Shaping a nanobody against a recombinase-like domain

Our target is a recombinase-like domain-containing protein from Alphaproteobacteria, possibly a single domain of it. The site is a largely helical surface, with hydrophobic side chains among polar and charged ones, bordered by loops.

The target sequence is: MTHPLAGIDYPRQCRDWEETPYTKALGDALESLFDRSVHDLDGIVAGLNEAGVTPPDGGRWTAETFQAEMARLGA

Our starting nanobody is: QVQLQESGGGLVQAGGSLRLSCAASGSDISHYILGWYRQAPGKQRELVAHSPTEHFPIYADSVKGRFTISRDNAKNTVYLQMNSLKPEDTAVYYCNAIDLRETGGNTSYWGQGTQVTVSS

Numbering runs sequentially along each chain, without an antibody scheme. Every structure and binding outcome here is computed rather than measured.

At the outset, the binder's CDR1 meets target F34 and F66, its CDR2 stretches from target W17 to G74, and its CDR3 and framework surround target H39. Mutations are always in the binder, and we compare each candidate with the baseline, the best design so far.

1. We begin with F to M at position 56 and I to Y at position 58, both in CDR2. By the model, this candidate is more likely to bind, and it becomes the baseline. M56 keeps target W17 and L73, exchanging L26, G27 and L30 for T23. Position 58 leaves L30, E31 and F34 to lie against T23 and G27, hydrogen bonding to the T23 backbone. An unfavorable approach between binder D61 and target E31 also disappears. Either mutation could be responsible.

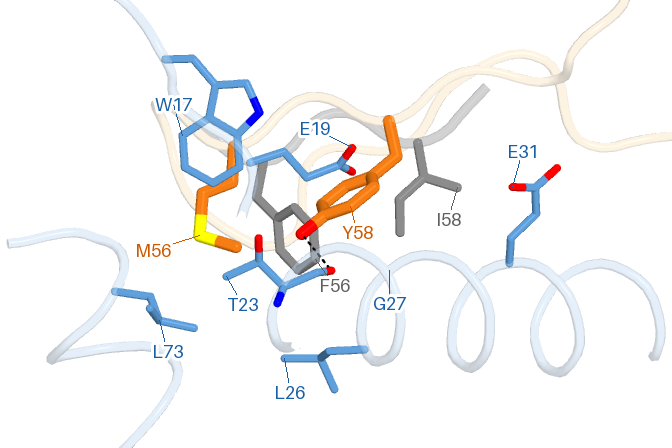
F to M at 56 and I to Y at 58 near target W17, T23 and G27, with old side chains gray, new ones orange and target residues blue. Dashes in these pictures mark polar contacts in a single prediction; the text counts only contacts that most of the models share.

2. Next comes T to M at position 53, in CDR2. The model rates binding less likely, so the baseline stands. Threonine sits against target M70, L73 and G74; with methionine, the complex cannot be placed reliably. The longer side chain may not fit so close to the helix.

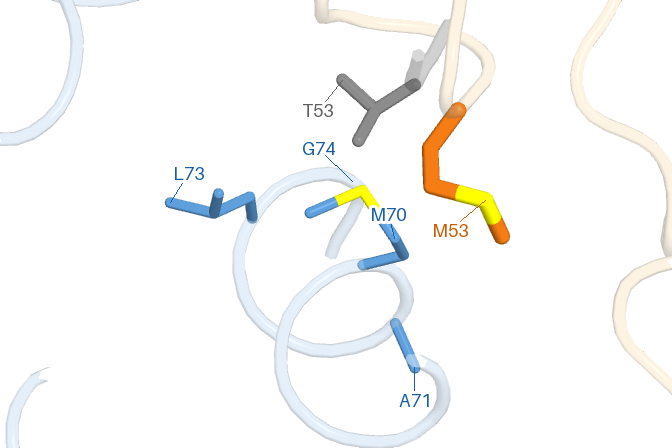
T to M at 53, beside target M70, L73 and G74.

3. In CDR1, we change I to V at position 33. Predicted binding becomes far less likely, and we keep isoleucine. It rests against target F34 and F66, whereas valine yields no dependable structure. Removing a single carbon plausibly leaves that aromatic patch underfilled.

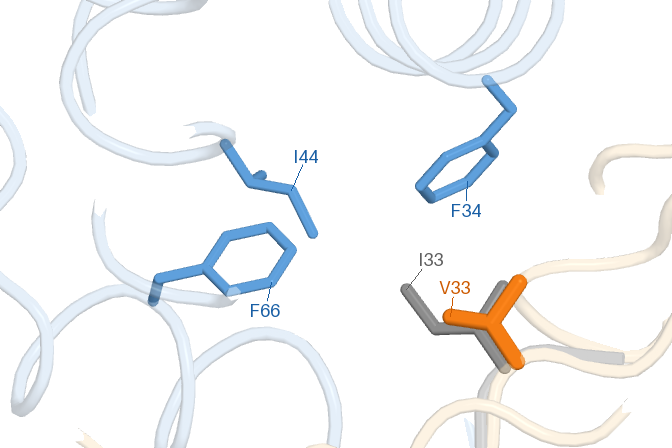
I to V at 33, with target F34, I44 and F66.

4. This candidate combines M to F at position 56 with P to F at neighboring position 57. It is less likely to bind, by the model, and is dropped. M56 touches target W17, T23 and L73, while P57 has no consistent partner. The new arrangement is uncertain, so crowding by the added rings is only a guess.

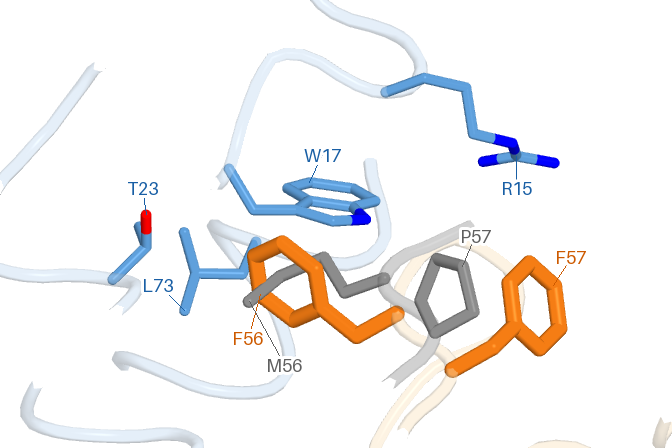
M to F at 56 and P to F at 57, near target W17, T23 and L73.

5. Now we pair Y to K at position 58 with N to G at position 96, in CDR3. The predicted chance of binding falls, leaving the baseline unchanged. Lysine gives up the ring that meets target T23 and G27, and glycine may loosen the loop where asparagine grazes H39. Without a trustworthy complex, we cannot separate these effects.

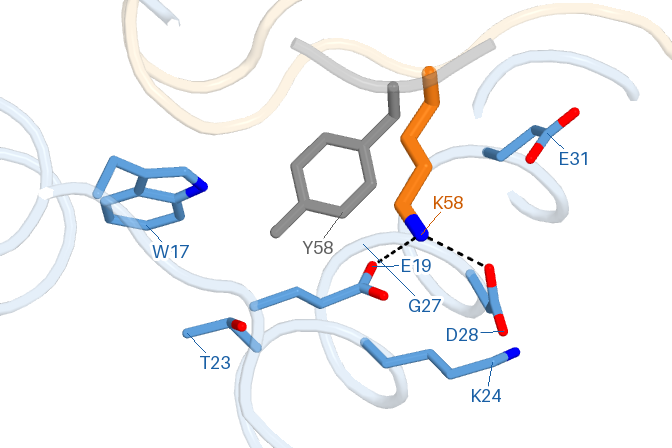
Y to K at 58, near target T23, G27 and E31.

6. We try T to N at position 53. The model finds this candidate more likely to bind, and we adopt it. Asparagine retains target L73 and G74 and hydrogen bonds to the M70 backbone, although binder L47 loses a backbone bond with target D35. A compact polar group seems to suit this spot better than methionine's long hydrophobic chain.

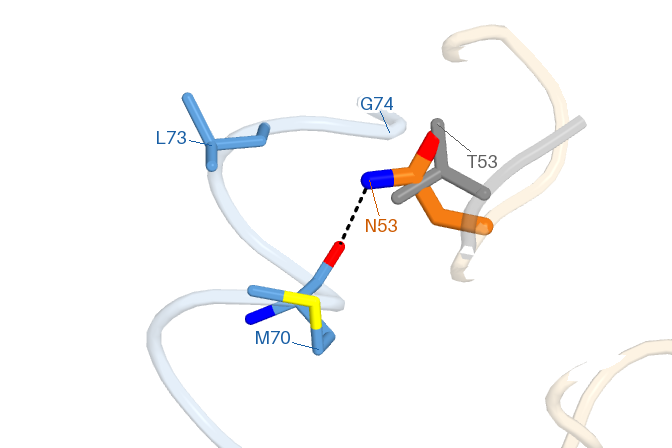
T to N at 53, against target M70, L73 and G74.

7. Next is P to T at position 57. Binding is more likely, by the model, and threonine joins the baseline. Proline only brushes target W17, while threonine hydrogen bonds to it. Replacing proline supplies both a hydroxyl and a backbone NH, and that bonding capacity probably helps.

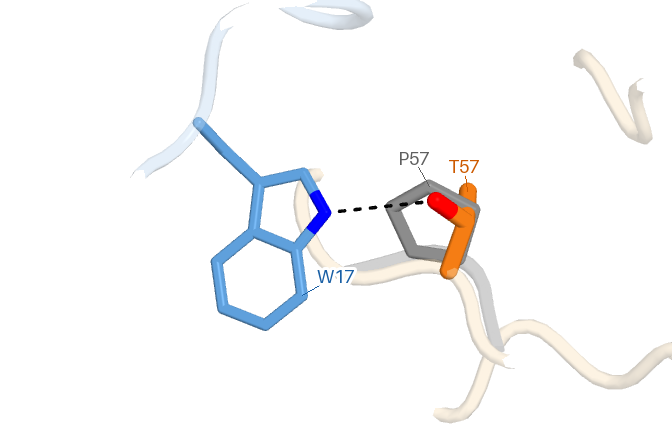
P to T at 57, next to target W17.

8. We change Y to T at position 58. This candidate is predicted to be less likely to bind, so tyrosine stays. Threonine hydrogen bonds to target E31 but gives up W17, G27 and the T23 backbone bond. Binder M56 also slips off target W17 and L73. The new bond apparently cannot replace tyrosine's reach.

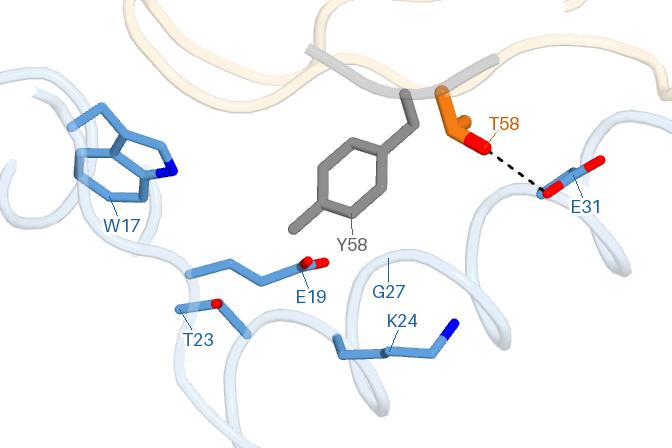
Y to T at 58, with target W17, T23, G27 and E31.

9. Here we make Y to L at position 59, in CDR2, and I to F at position 98, in CDR3. The model judges binding far less likely, and neither is kept. Position 59 hardly meets target E31 in either form. F98 retains target F34, H39 and I44 and extends to D40 and L41, but binder G104 loses its backbone hydrogen bond with target D42. The ring may displace CDR3, though position 59 could also matter.

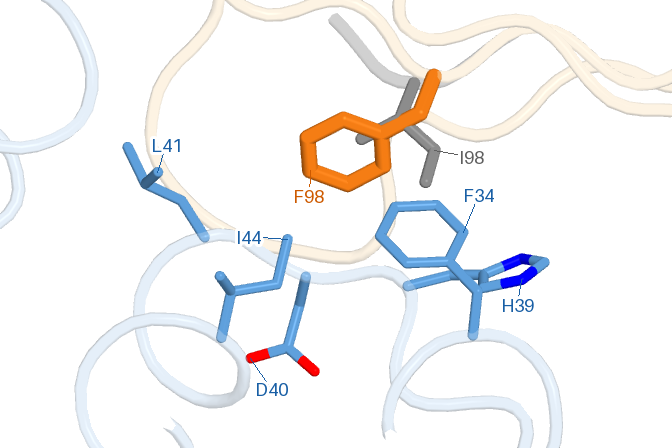
I to F at 98, among target F34, H39, L41 and I44.

10. We combine N to L at position 53 with Y to M at position 58. The candidate is far less likely to bind, by the model, and we discard it. No reliable structure emerges. Asparagine beside target G74 and tyrosine beside T23 both give way to side chains poor at hydrogen bonding, which may explain the decline.

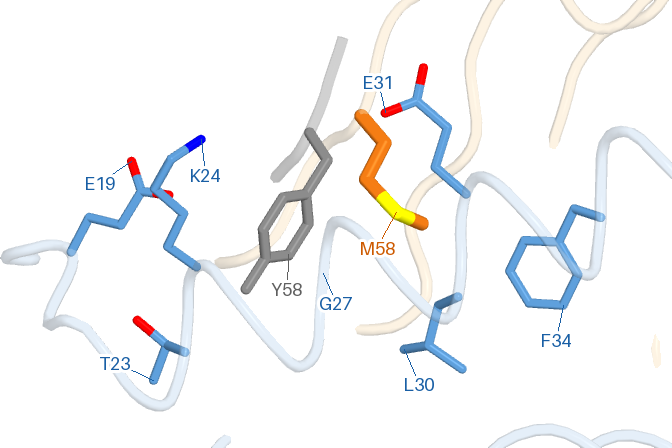
Y to M at 58, near target T23, G27 and E31.

11. Consider I to L at position 98. Modelled binding is far less likely, so we retain isoleucine. Leucine touches target H39, D40 and I44 but loses F34. These side chains are isomers, so branching appears to matter; the phenylalanine candidate keeps F34 and still fares poorly, also suggesting a requirement for shape.

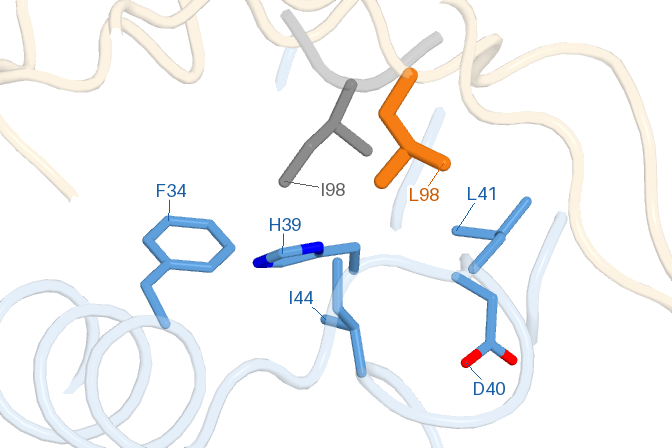
I to L at 98, with target F34, H39, D40 and I44.

12. In CDR2, we make E to D at position 54 and H to L at position 55. Together they make binding more likely, by the model, and give us a new baseline. Glutamate merely skims target G74, whereas the shorter aspartate forms a salt bridge with R12. Leucine keeps histidine's contacts with W17 and G74 and adds R15. Both charge pairing and hydrophobic contact could contribute.

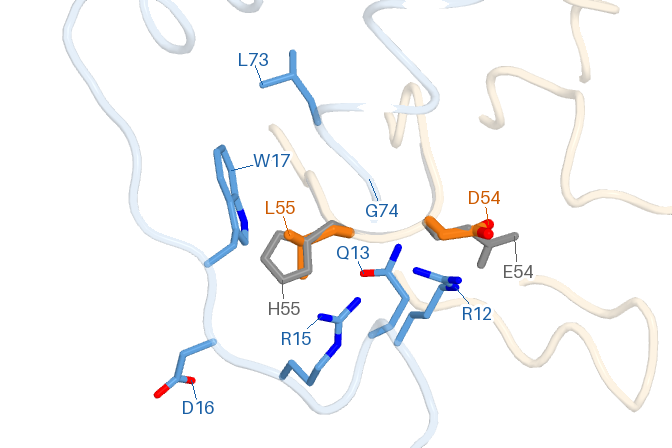
E to D at 54 and H to L at 55, near target R12, R15 and W17.

13. In CDR3, we try R to L at position 101 and E to V at position 102. The candidate is about as likely to bind, by the model, and the baseline holds. Both positions remain peripheral, near target Q67 and L41. Binder L100 gains a backbone hydrogen bond with Q67, without evident benefit.

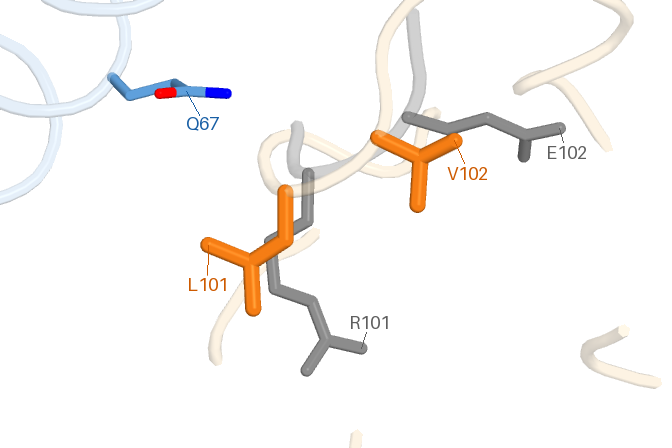
R to L at 101 and E to V at 102, near target Q67.

14. Now come Y to F at position 58 and E to P at position 102. The model makes binding far less likely, and both are set aside. Lacking the hydroxyl, F58 keeps target G27 but loses W17 and the T23 backbone bond. P102 settles against target Q67, while binder G104 loses its bond with D42. Either the missing hydroxyl or a stiffened CDR3 could be costly.

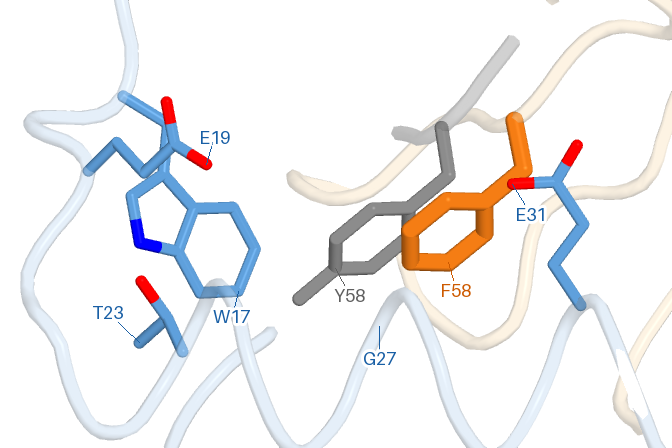
Y to F at 58, with target W17, T23 and G27.

15. We test R to L at position 101 alone. The predicted likelihood of binding is essentially unchanged, and we keep the baseline. Both side chains only graze target Q67, suggesting that this charge matters little.

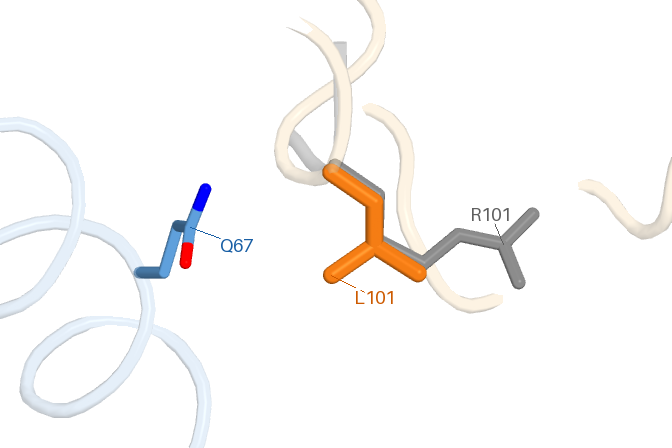
R to L at 101, beside target Q67.

16. We pair Y to I at position 58 with R to G at position 101. Binding is far less likely, by the model, so neither carries forward. Isoleucine trades target W17, G27 and the T23 bond for L30, E31 and F34, and binder D61 again approaches the like-charged target E31. Position 101 stays peripheral. Losing tyrosine is the likelier cause, though glycine's flexibility may contribute.

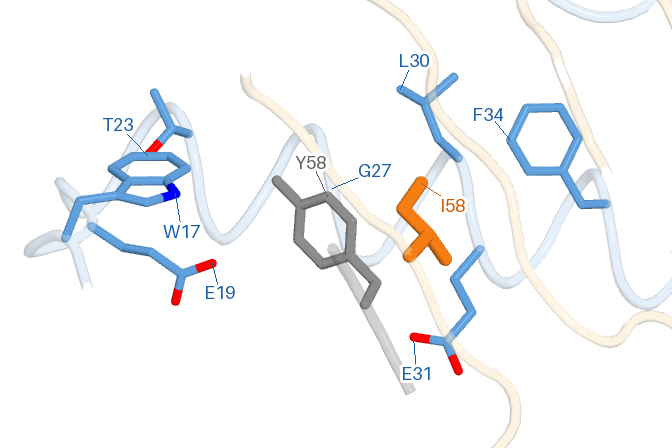
Y to I at 58, among target T23, G27, L30, E31 and F34.

The best design is candidate 12, with a confidently modelled interface and a far better predicted chance of binding than the start. Its retained mutations all lie in CDR2: N53, D54, L55, M56, T57 and Y58.

Its sequence is: QVQLQESGGGLVQAGGSLRLSCAASGSDISHYILGWYRQAPGKQRELVAHSPNDLMTYYADSVKGRFTISRDNAKNTVYLQMNSLKPEDTAVYYCNAIDLRETGGNTSYWGQGTQVTVSS

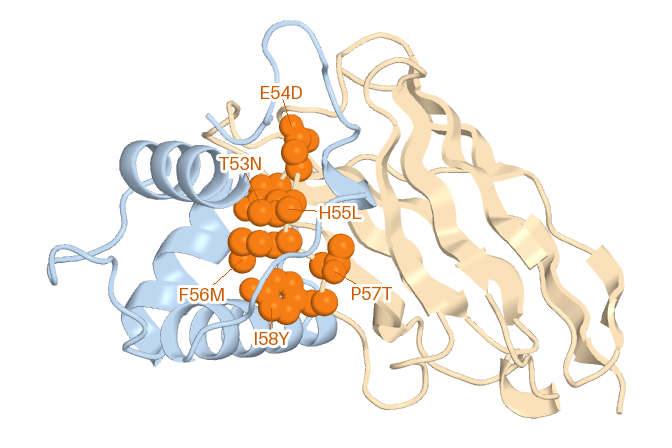
The final complex, with the target pale blue, the binder pale orange and side chains differing from the start as orange spheres.

So what does this target want? The predictions favor closely fitted hydrophobic side chains around target F34, with isoleucine at binder positions 33 and 98. In CDR2, they favor well-placed polar groups: asparagine at 53 for the target's M70 backbone, threonine at 57 for W17, and tyrosine at 58 for the T23 backbone. Aspartate at 54 facing target R12, and leucine and methionine at 55 and 56 against W17, are favored too, though each arrives with another mutation.

The predictions argue against shrinking position 33, reshaping 98, placing larger hydrophobic side chains at 53, or replacing tyrosine at 58. Candidates that lose the bond between binder G104 and target D42 also fare poorly, while leucine at 101, alone or with valine at 102, makes little predicted difference.